# Mutating a minibinder against a type II secretion system protein

The target is a type II secretion system protein from a Candidatus Saccharibacteria bacterium.

Target sequence: MRTKFLKFRQAGDTIVEVMASITVLGLAMGAAYGLSNRSFNTAVHTHDRIEALSLAAGQIEFLKDRGLKNTIGTLPSGQFCFNDSNGSTMGVSSCQAYRGSIYNIVISYSANVFTVRTTWIAGGSGDQKQLTLFYKPPS

Starting binder: SNGYLMVVTITLEKKGDELEITIEVELANGEELKLEMEFDIDNIDEMTKEDMKELAHENFDLLKKLLPGFEFDIEDDENDDEDLVIVTAKIRLK

Structure prediction before any mutation:
């Protein structure tokens, strides 16, 4: 038996980091489940929405990293996304092709708020769906 | 400012055939995260303000189970809009 780990220094920040992620994910899942449980039609079972949320949250983590390193000023001035493998920025033409997935993720920045917009085509209906996260870094 | 670790707001708004659900989290360090979701609901006319209030409160009840050891101070926003519900939880260590 061996424990191979990247050692994380996560003292007091671990609880806050986990709380934010769990809160958004849990409430998103709970809302979808609650609608279905009350027989409200078509809002339901959005595995795609949870996956989209997870991917968008991953993009937010790259933004947090740039904030910690004081390198937000190096981000593109227009729309962009992060390469999930290494955290480098990519132009919007690459934002879907990187993953080979149904999700397209685009980040923009205005008025100290990052907007992370995730879009995809719903498997059953063919309609385009959208989920938007807004992130304001600490001042 | 009184020791809250985070403030969470759930907003439900009926807009035609859509229900918009917004979840906003404000952390003590000034970070904010807001999620906007839209759900197309065929029978939305059957959804009452009370249904929406119950949805929000049920979600906070679930969150309490995910965050044991935390205290939740939950308040409904008093408003006359039958298409709008806002519920806020202020969360701190017990």
């Amino acid at each position: 038996m061996r424990t191979k780990f990247l050692k994380f220094r996560q003292a007091g920040d671990t609880i806050v980091e986990v709380m934010a992620s769990i809160t958004v994910l849990g409430l998103a899942m709970g809302a979808a489940y609650g609608l279905s449980n009350r027989s409200f039609n078509t809002a339901v079972h959005t595995h795609d929405r949870i996956e989209a949320l997870s991917l968008a949250a991953g993009q937010i983590e790259f933004l947090k990293d740039r904030g910690l390193k004081n390198t937000i000023g190096t981000l593109p001035s227009g729309q962009f996304c992060f390469n999930d493998s290494n955290g480098s920025t990519m132009g919007v033409s690459s934002c879907q092709a990187y993953r080979g997935s149904i999700y397209n993720i685009v980040i923009s920045y205005s008025a100290n708020v990052f907007t992370v917009r995730t879009t995809w085509i719903a498997g059953g209906s063919g309609d385009q769906k959208q989920l938007t996260l807004f992130y304001k870094p600490p001042s | 400012s009184n020791g809250y670790l985070m403030v969470v707001t759930i907003t439900l708004e009926k807009k035609g055939d859509e229900l918009e659900i917004t979840i906003e989290v404000e952390l003590a360090n000034g970070e904010e995260l807001k999620l906007e979701m839209e759900f197309d609901i065929d029978n939305i006319d059957e959804m009452t303000k009370e249904d929406m209030k119950e949805l929000a409160h049920e979600n906070f009840d679930l969150l309490k189970k995910l965050l044991p050891g935390f205290e939740f101070d939950i308040e409904d926003d008093e408003n006359d809009d039958e298409d709008l519900v806002i519920v806020t939880a202020k969360i701190r260590l017990k």

Every structure and every change in binding described here is a computed prediction, not a measurement.

## Round 1

With E31→D + F39→Y + M47→A, the binder is predicted to bind far less tightly. In the parent sequence, binder E31 hydrogen-bonds to target Y135, F39 rests against target A32, L35 and R49, and M47 touches target F40. The mutant cannot be placed reliably on the target, so its contacts offer no explanation.

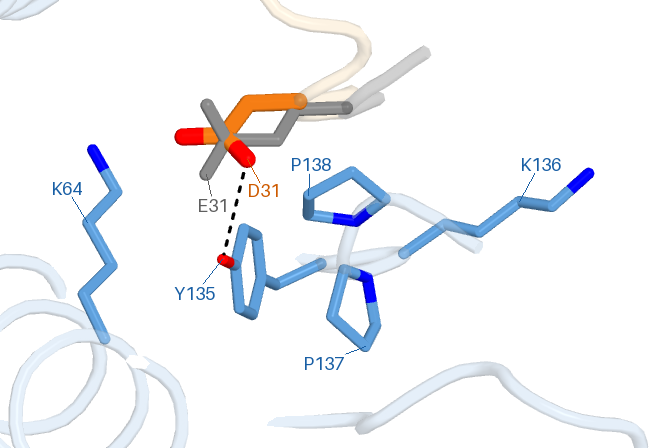
E31→D near target Y135, P137 and P138, with the old side chain gray, the new one orange and target residues blue. Here and below, any dashes link polar atoms that lie close in one sampled model; a bond that most other predictions lack is treated as absent in the text.

## Round 2

The change is L35→P + E36→L, and the predicted hold is looser. Binder L35, in the third strand, nestles among target V24, L53, L131 and L133, whereas proline reaches only V24 and L133. Position 36 keeps its backbone hydrogen bond to target T132. Proline, short and poorly suited to strands, is the likelier cause.

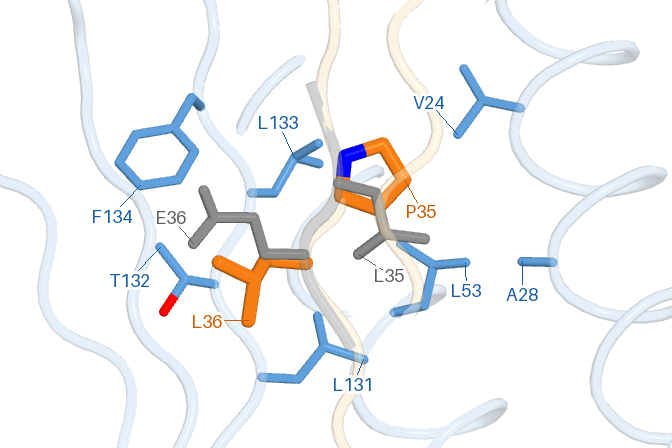
L35→P + E36→L beside target V24, L53 and L131 through F134.

## Round 3

M37→S + F39→N + L63→M leaves predicted binding about the same. Binder positions 37 and 39 trade packing on target A28, A32 and L35 for hydrogen bonds to target R49, perhaps an even exchange. Binder M63 covers target T23 and L27 as leucine did.

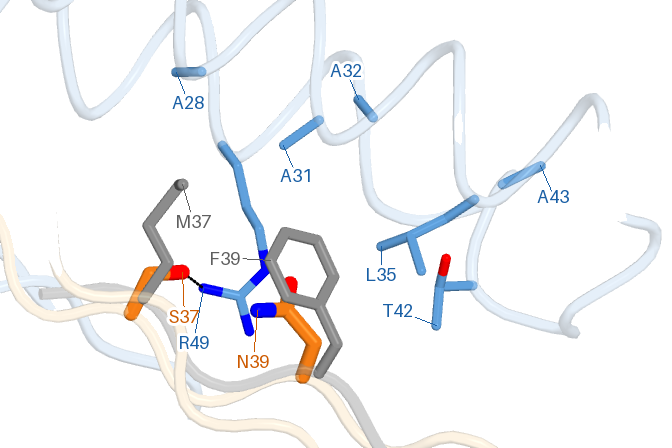
F39→N + M37→S near target A28, A32, L35 and R49.

## Round 4

I'd call E31→D + L35→F + E54→W a heavy loser for predicted binding. Binder E54 normally forms a salt bridge with target R38, which tryptophan cannot do, and phenylalanine may crowd the pocket around binder L35. These remain guesses, because the modelled arrangement is too uncertain to interpret.

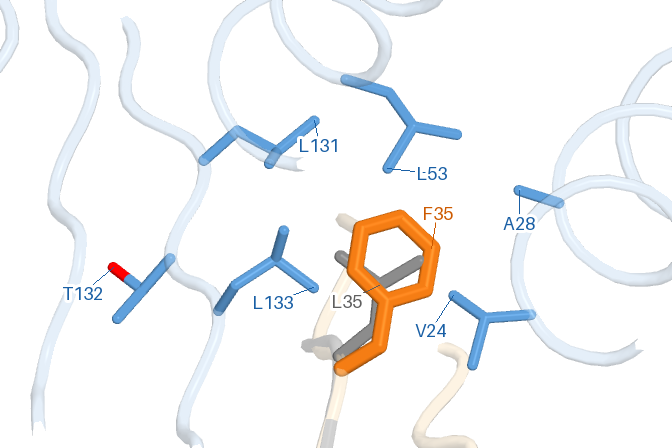
L35→F among target V24, L53, L131 and L133.

## Round 5

Judged against the parent sequence, E38→D confers essentially no change in predicted binding. This binder residue hydrogen-bonds to target R49 through its backbone, which a shorter side chain leaves intact.

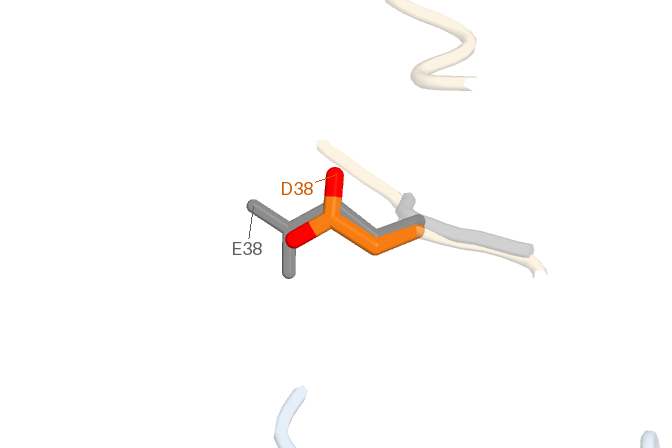
E38→D, with no target residue close enough to draw.

## Round 6

With V85→A, the binder is predicted to bind about as tightly. Neither side chain at this position in its fifth strand makes lasting contact with the target.

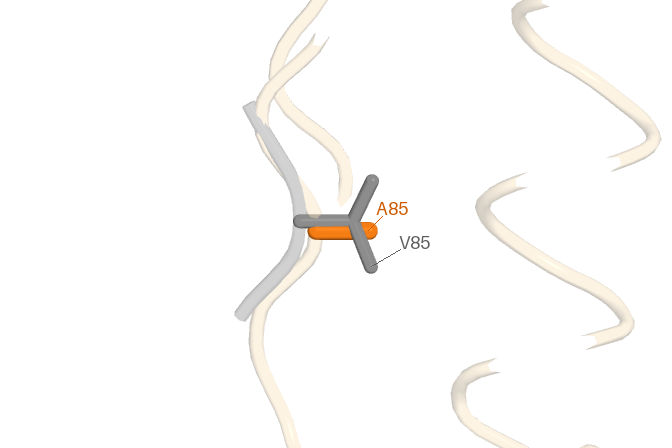
V85→A, with no target residue near enough to show.

## Round 7

The change is I23→T + L33→V + E36→Q, and the predicted hold is much the same. Binder T23 still touches target L27. Binder V33 keeps target V24 and exchanges I60 and L133 for Y135, while Q36 preserves the backbone bond to target T132. Smaller side chains seem tolerable at 23 and 33.

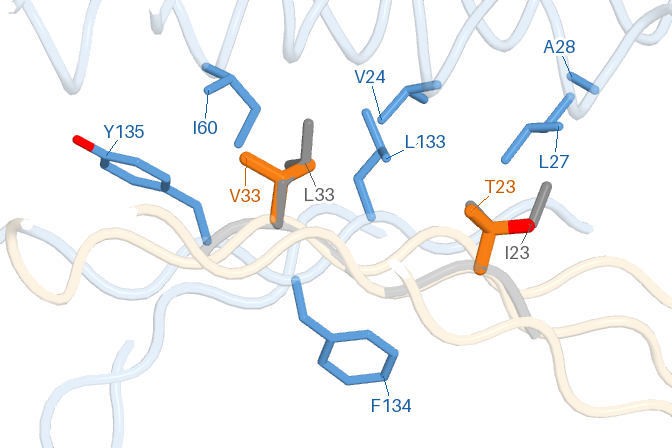
L33→V + I23→T near target V24, L27, I60, L133 and Y135.

## Round 8

I10→L renders the binder more potent in the prediction. Binder I10, in the first strand, touches target L27, yet leucine has no persistent target contact. Instead, binder I23 gains target V24 and A28, and binder F60 reaches target L27. The benefit is probably indirect, through repacking of neighbours. This mutant becomes the parent sequence.

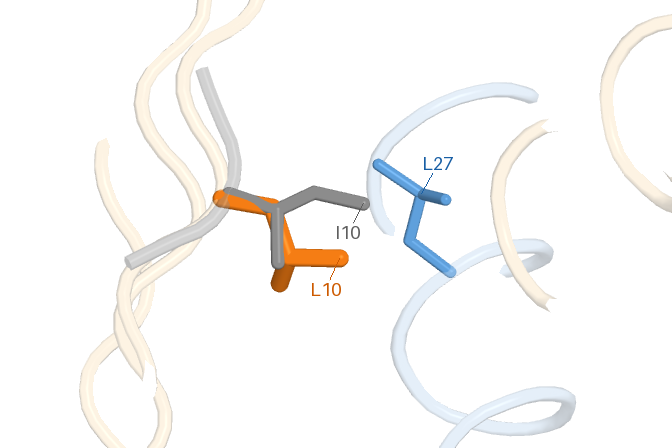
I10→L near target L27.

## Round 9

I'd call E32→I + E36→V + N59→L a winner for predicted binding. Binder I32 gives up a salt bridge to target K136 but keeps the backbone bond, as V36 does with target T132. Both branched side chains favor strands and may steady this pairing.

In the binder's helix, N59 hydrogen-bonds to the backbone of target L27. Leucine instead lies against target G30 and A31, whose tiny side chains leave room for a nonpolar partner. Credit cannot be divided, and all three mutations carry forward.

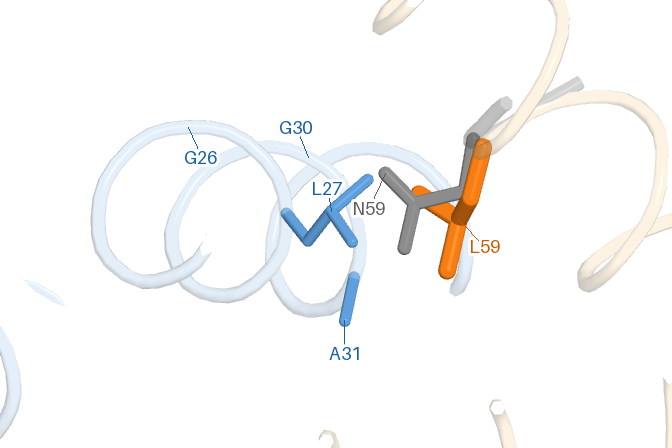
N59→L beside target L27, G30 and A31.

## Round 10

Judged against the parent sequence, N29→W confers no clear change in predicted binding. Tryptophan in this binder loop keeps target P138 and adds V16, but the backbone bond to target S139 goes, as do two polar contacts elsewhere. Gains and losses may cancel.

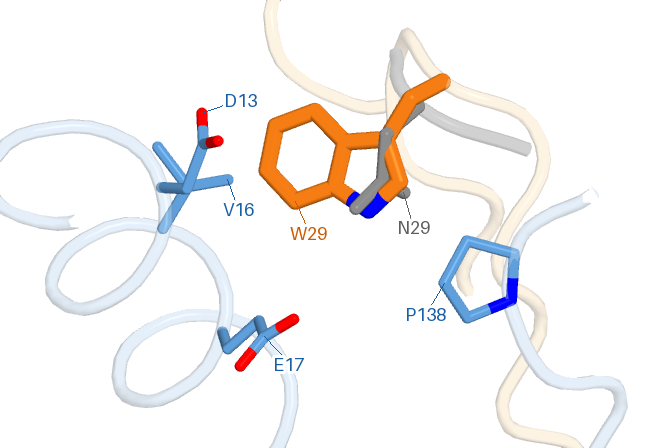
N29→W near target V16 and P138.

## Round 11

With E31→I + I32→T + I41→K, the binder is predicted to bind far less tightly. Isoleucine at binder position 31 removes a like-charge pairing with target E17, but loses the hydrogen bond to target Y135. Binder T32 retains only its backbone bond to target K136, and K41 abandons the nonpolar target residues L35 and F40. Any of these losses could contribute.

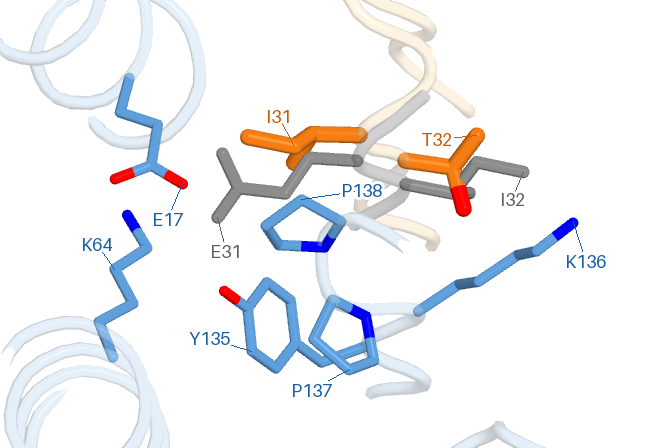
E31→I + I32→T near target E17 and Y135 through P138.

## Round 12

The change is I23→V + V25→F + L55→M, and the predicted hold is much looser. Binder V23 keeps target L27 but loses V24 and A28. Binder F25 exchanges target A20 for V24, and M55 exchanges target G34 for R38. Since binder V8, L19 and L27 also lose contacts, the ring at 25 may be wedging the binder's sheet away from the target helix.

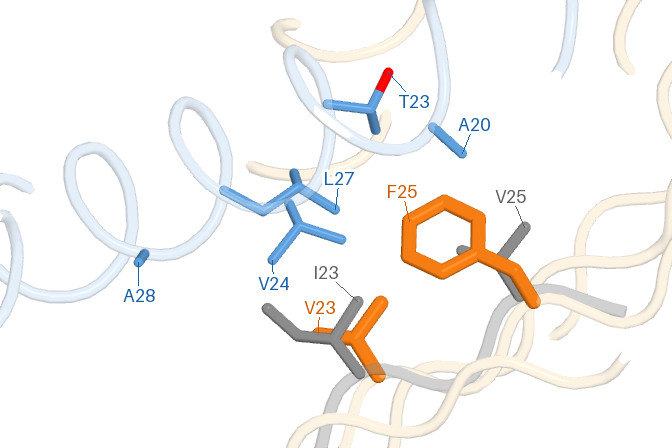
V25→F + I23→V against target A20, T23, V24, L27 and A28.

## Round 13

E31→D + K34→R + E38→G renders the binder far less potent in the prediction. Binder positions 34 and 38 keep their backbone bonds to the target, but D31, one carbon shorter than glutamate, loses the hydrogen bond to target Y135 and contact with P137. Every mutant lacking E31 has fared much worse, which implicates this position, although it has never changed alone.

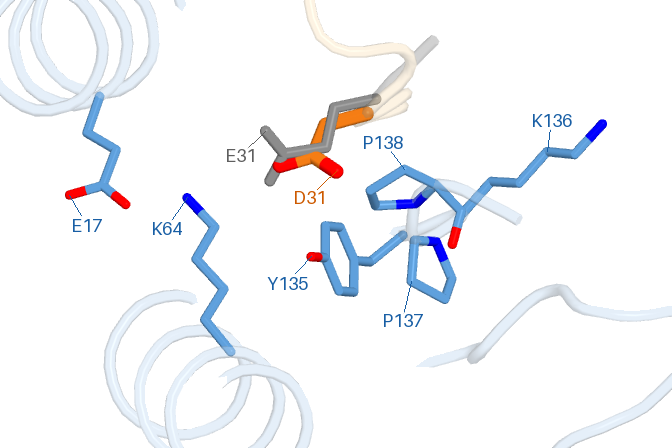
E31→D near target E17, Y135, P137 and P138.

## Round 14

I'd call L55→F + L67→E a winner for predicted binding. In the binder's helix, F55 keeps target G34 and L35 and adds A31, a flat patch that plausibly suits a ring. In a binder loop, E67 replaces packing on target M19 with a hydrogen bond to target T23. Either could be responsible, and both enter the parent sequence.

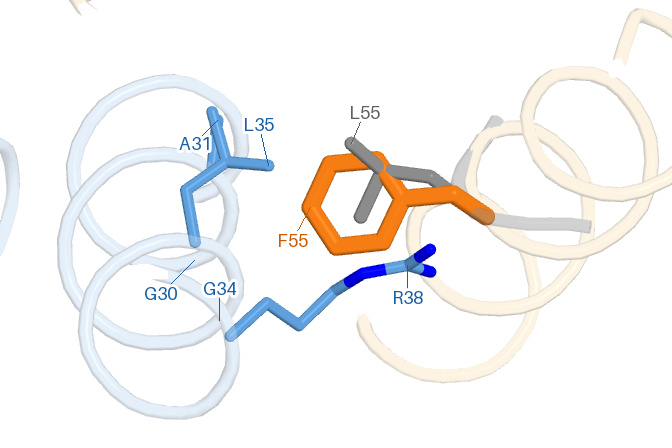
L55→F against target A31, G34 and L35.

## Round 15

Judged against the parent sequence, M6→L + V36→K confers little change in predicted binding. Binder L6 keeps target M19 and adds A20. Binder K36 retains the backbone bond to target T132 and contact with F134, suggesting that the backbone matters most here.

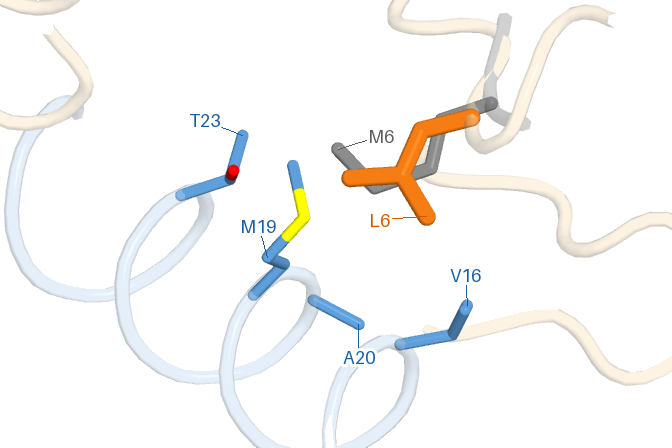
M6→L near target M19 and A20.

## Round 16

With L33→F + F55→Y, the binder is predicted to bind less tightly. Binder F33 loses target V24 and L133 and reaches A20 and K64 instead, perhaps too bulky for leucine's place. Binder Y55 keeps its packing and adds hydrogen bonds to the target backbone at G30, A31 and L35. Extra hydrogen bonds do not guarantee a gain, since burying a hydroxyl also costs its bonds to water.

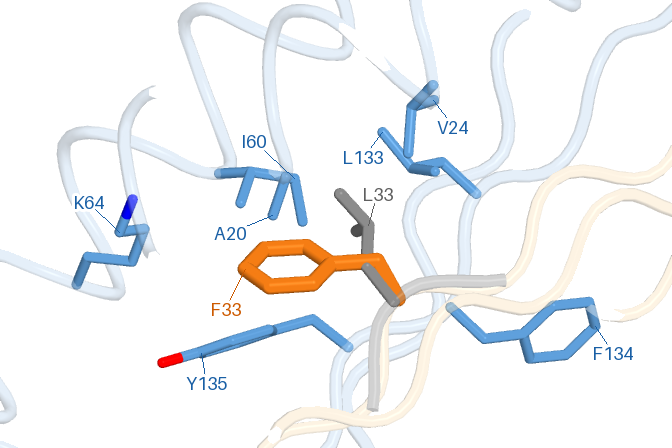
L33→F among target A20, V24, I60, K64, L133 and Y135.

## Round 17

The change is V25→L + V36→L, and the predicted hold is about the same. Binder L25 covers target A20, T23 and V24 just as valine does. Binder L36 loses target F134 but keeps the backbone bond to T132. Both sites seem to accept a modest enlargement.

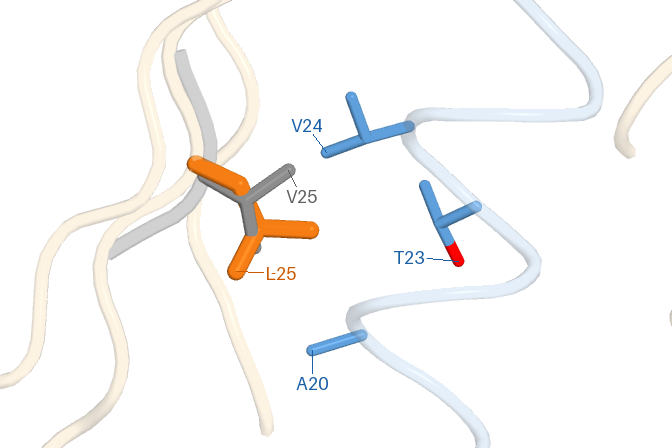
V25→L against target A20, T23 and V24.

## Round 18

L27→F + L35→P renders the binder less potent in the prediction. Binder F27 keeps target A20 but loses V16 and E17. Binder P35 again misses target L53 and L131, echoing round 2 and suggesting that this pocket needs leucine's reach.

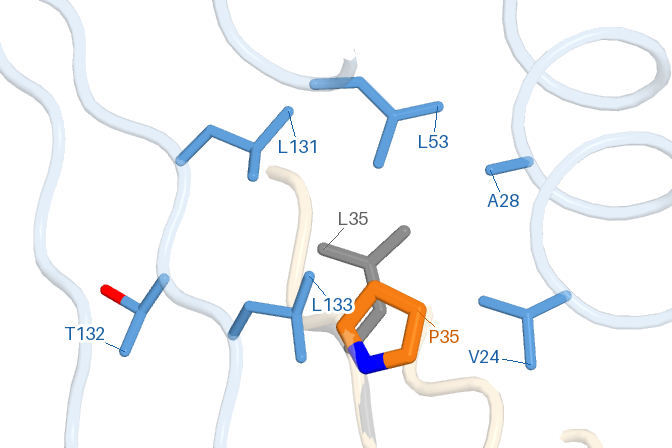
L35→P near target V24, L53, L131 and L133.

## What this target wants

The best design is the parent sequence from round 14, carrying I10→L + E32→I + E36→V + L55→F + N59→L + L67→E. It is predicted to bind far better than the starting binder, with a confidently modelled interface.

Final binder: SNGYLMVVTLTLEKKGDELEITIEVELANGEILKLVMEFDIDNIDEMTKEDMKEFAHELFDLLKKLEPGFEFDIEDDENDDEDLVIVTAKIRLK

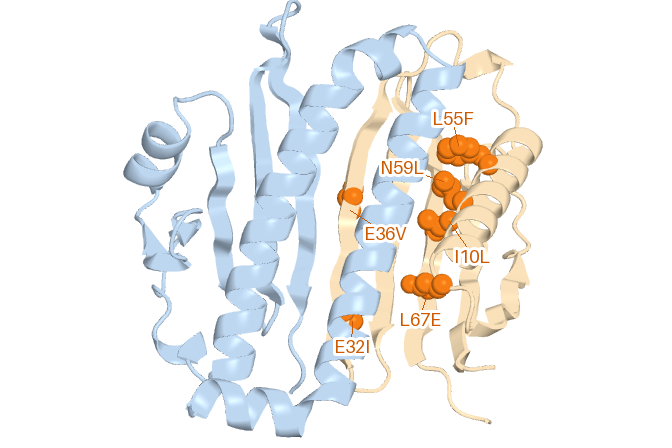
The final complex, with the target pale blue, the binder pale orange and side chains that differ from the start as orange spheres.

The predictions favor a binder strand whose positions 32, 34 and 36 pair through the backbone with target K136, F134 and T132. Position 36 accepts varied side chains. Between these, leucines at binder 33 and 35 fill the nonpolar space around target V24 and L133, with valine tolerated at 33. Glutamate is favored at binder 31, where it reaches target Y135.

Along the target's long helix, the predictions favor moderate aliphatic side chains at binder 23, 25 and 27, with leucine at 10 helping indirectly. Binder F55 and L59 cover the small target residues G30, A31 and G34, and binder E67 bonds to target T23, though each arrived with other mutations.

The predictions argue against replacing binder E31, putting proline at 35, or placing aromatic rings at 25, 27, 33 or 35. Each warning comes from combined mutations, so it marks a risk rather than a proven cause.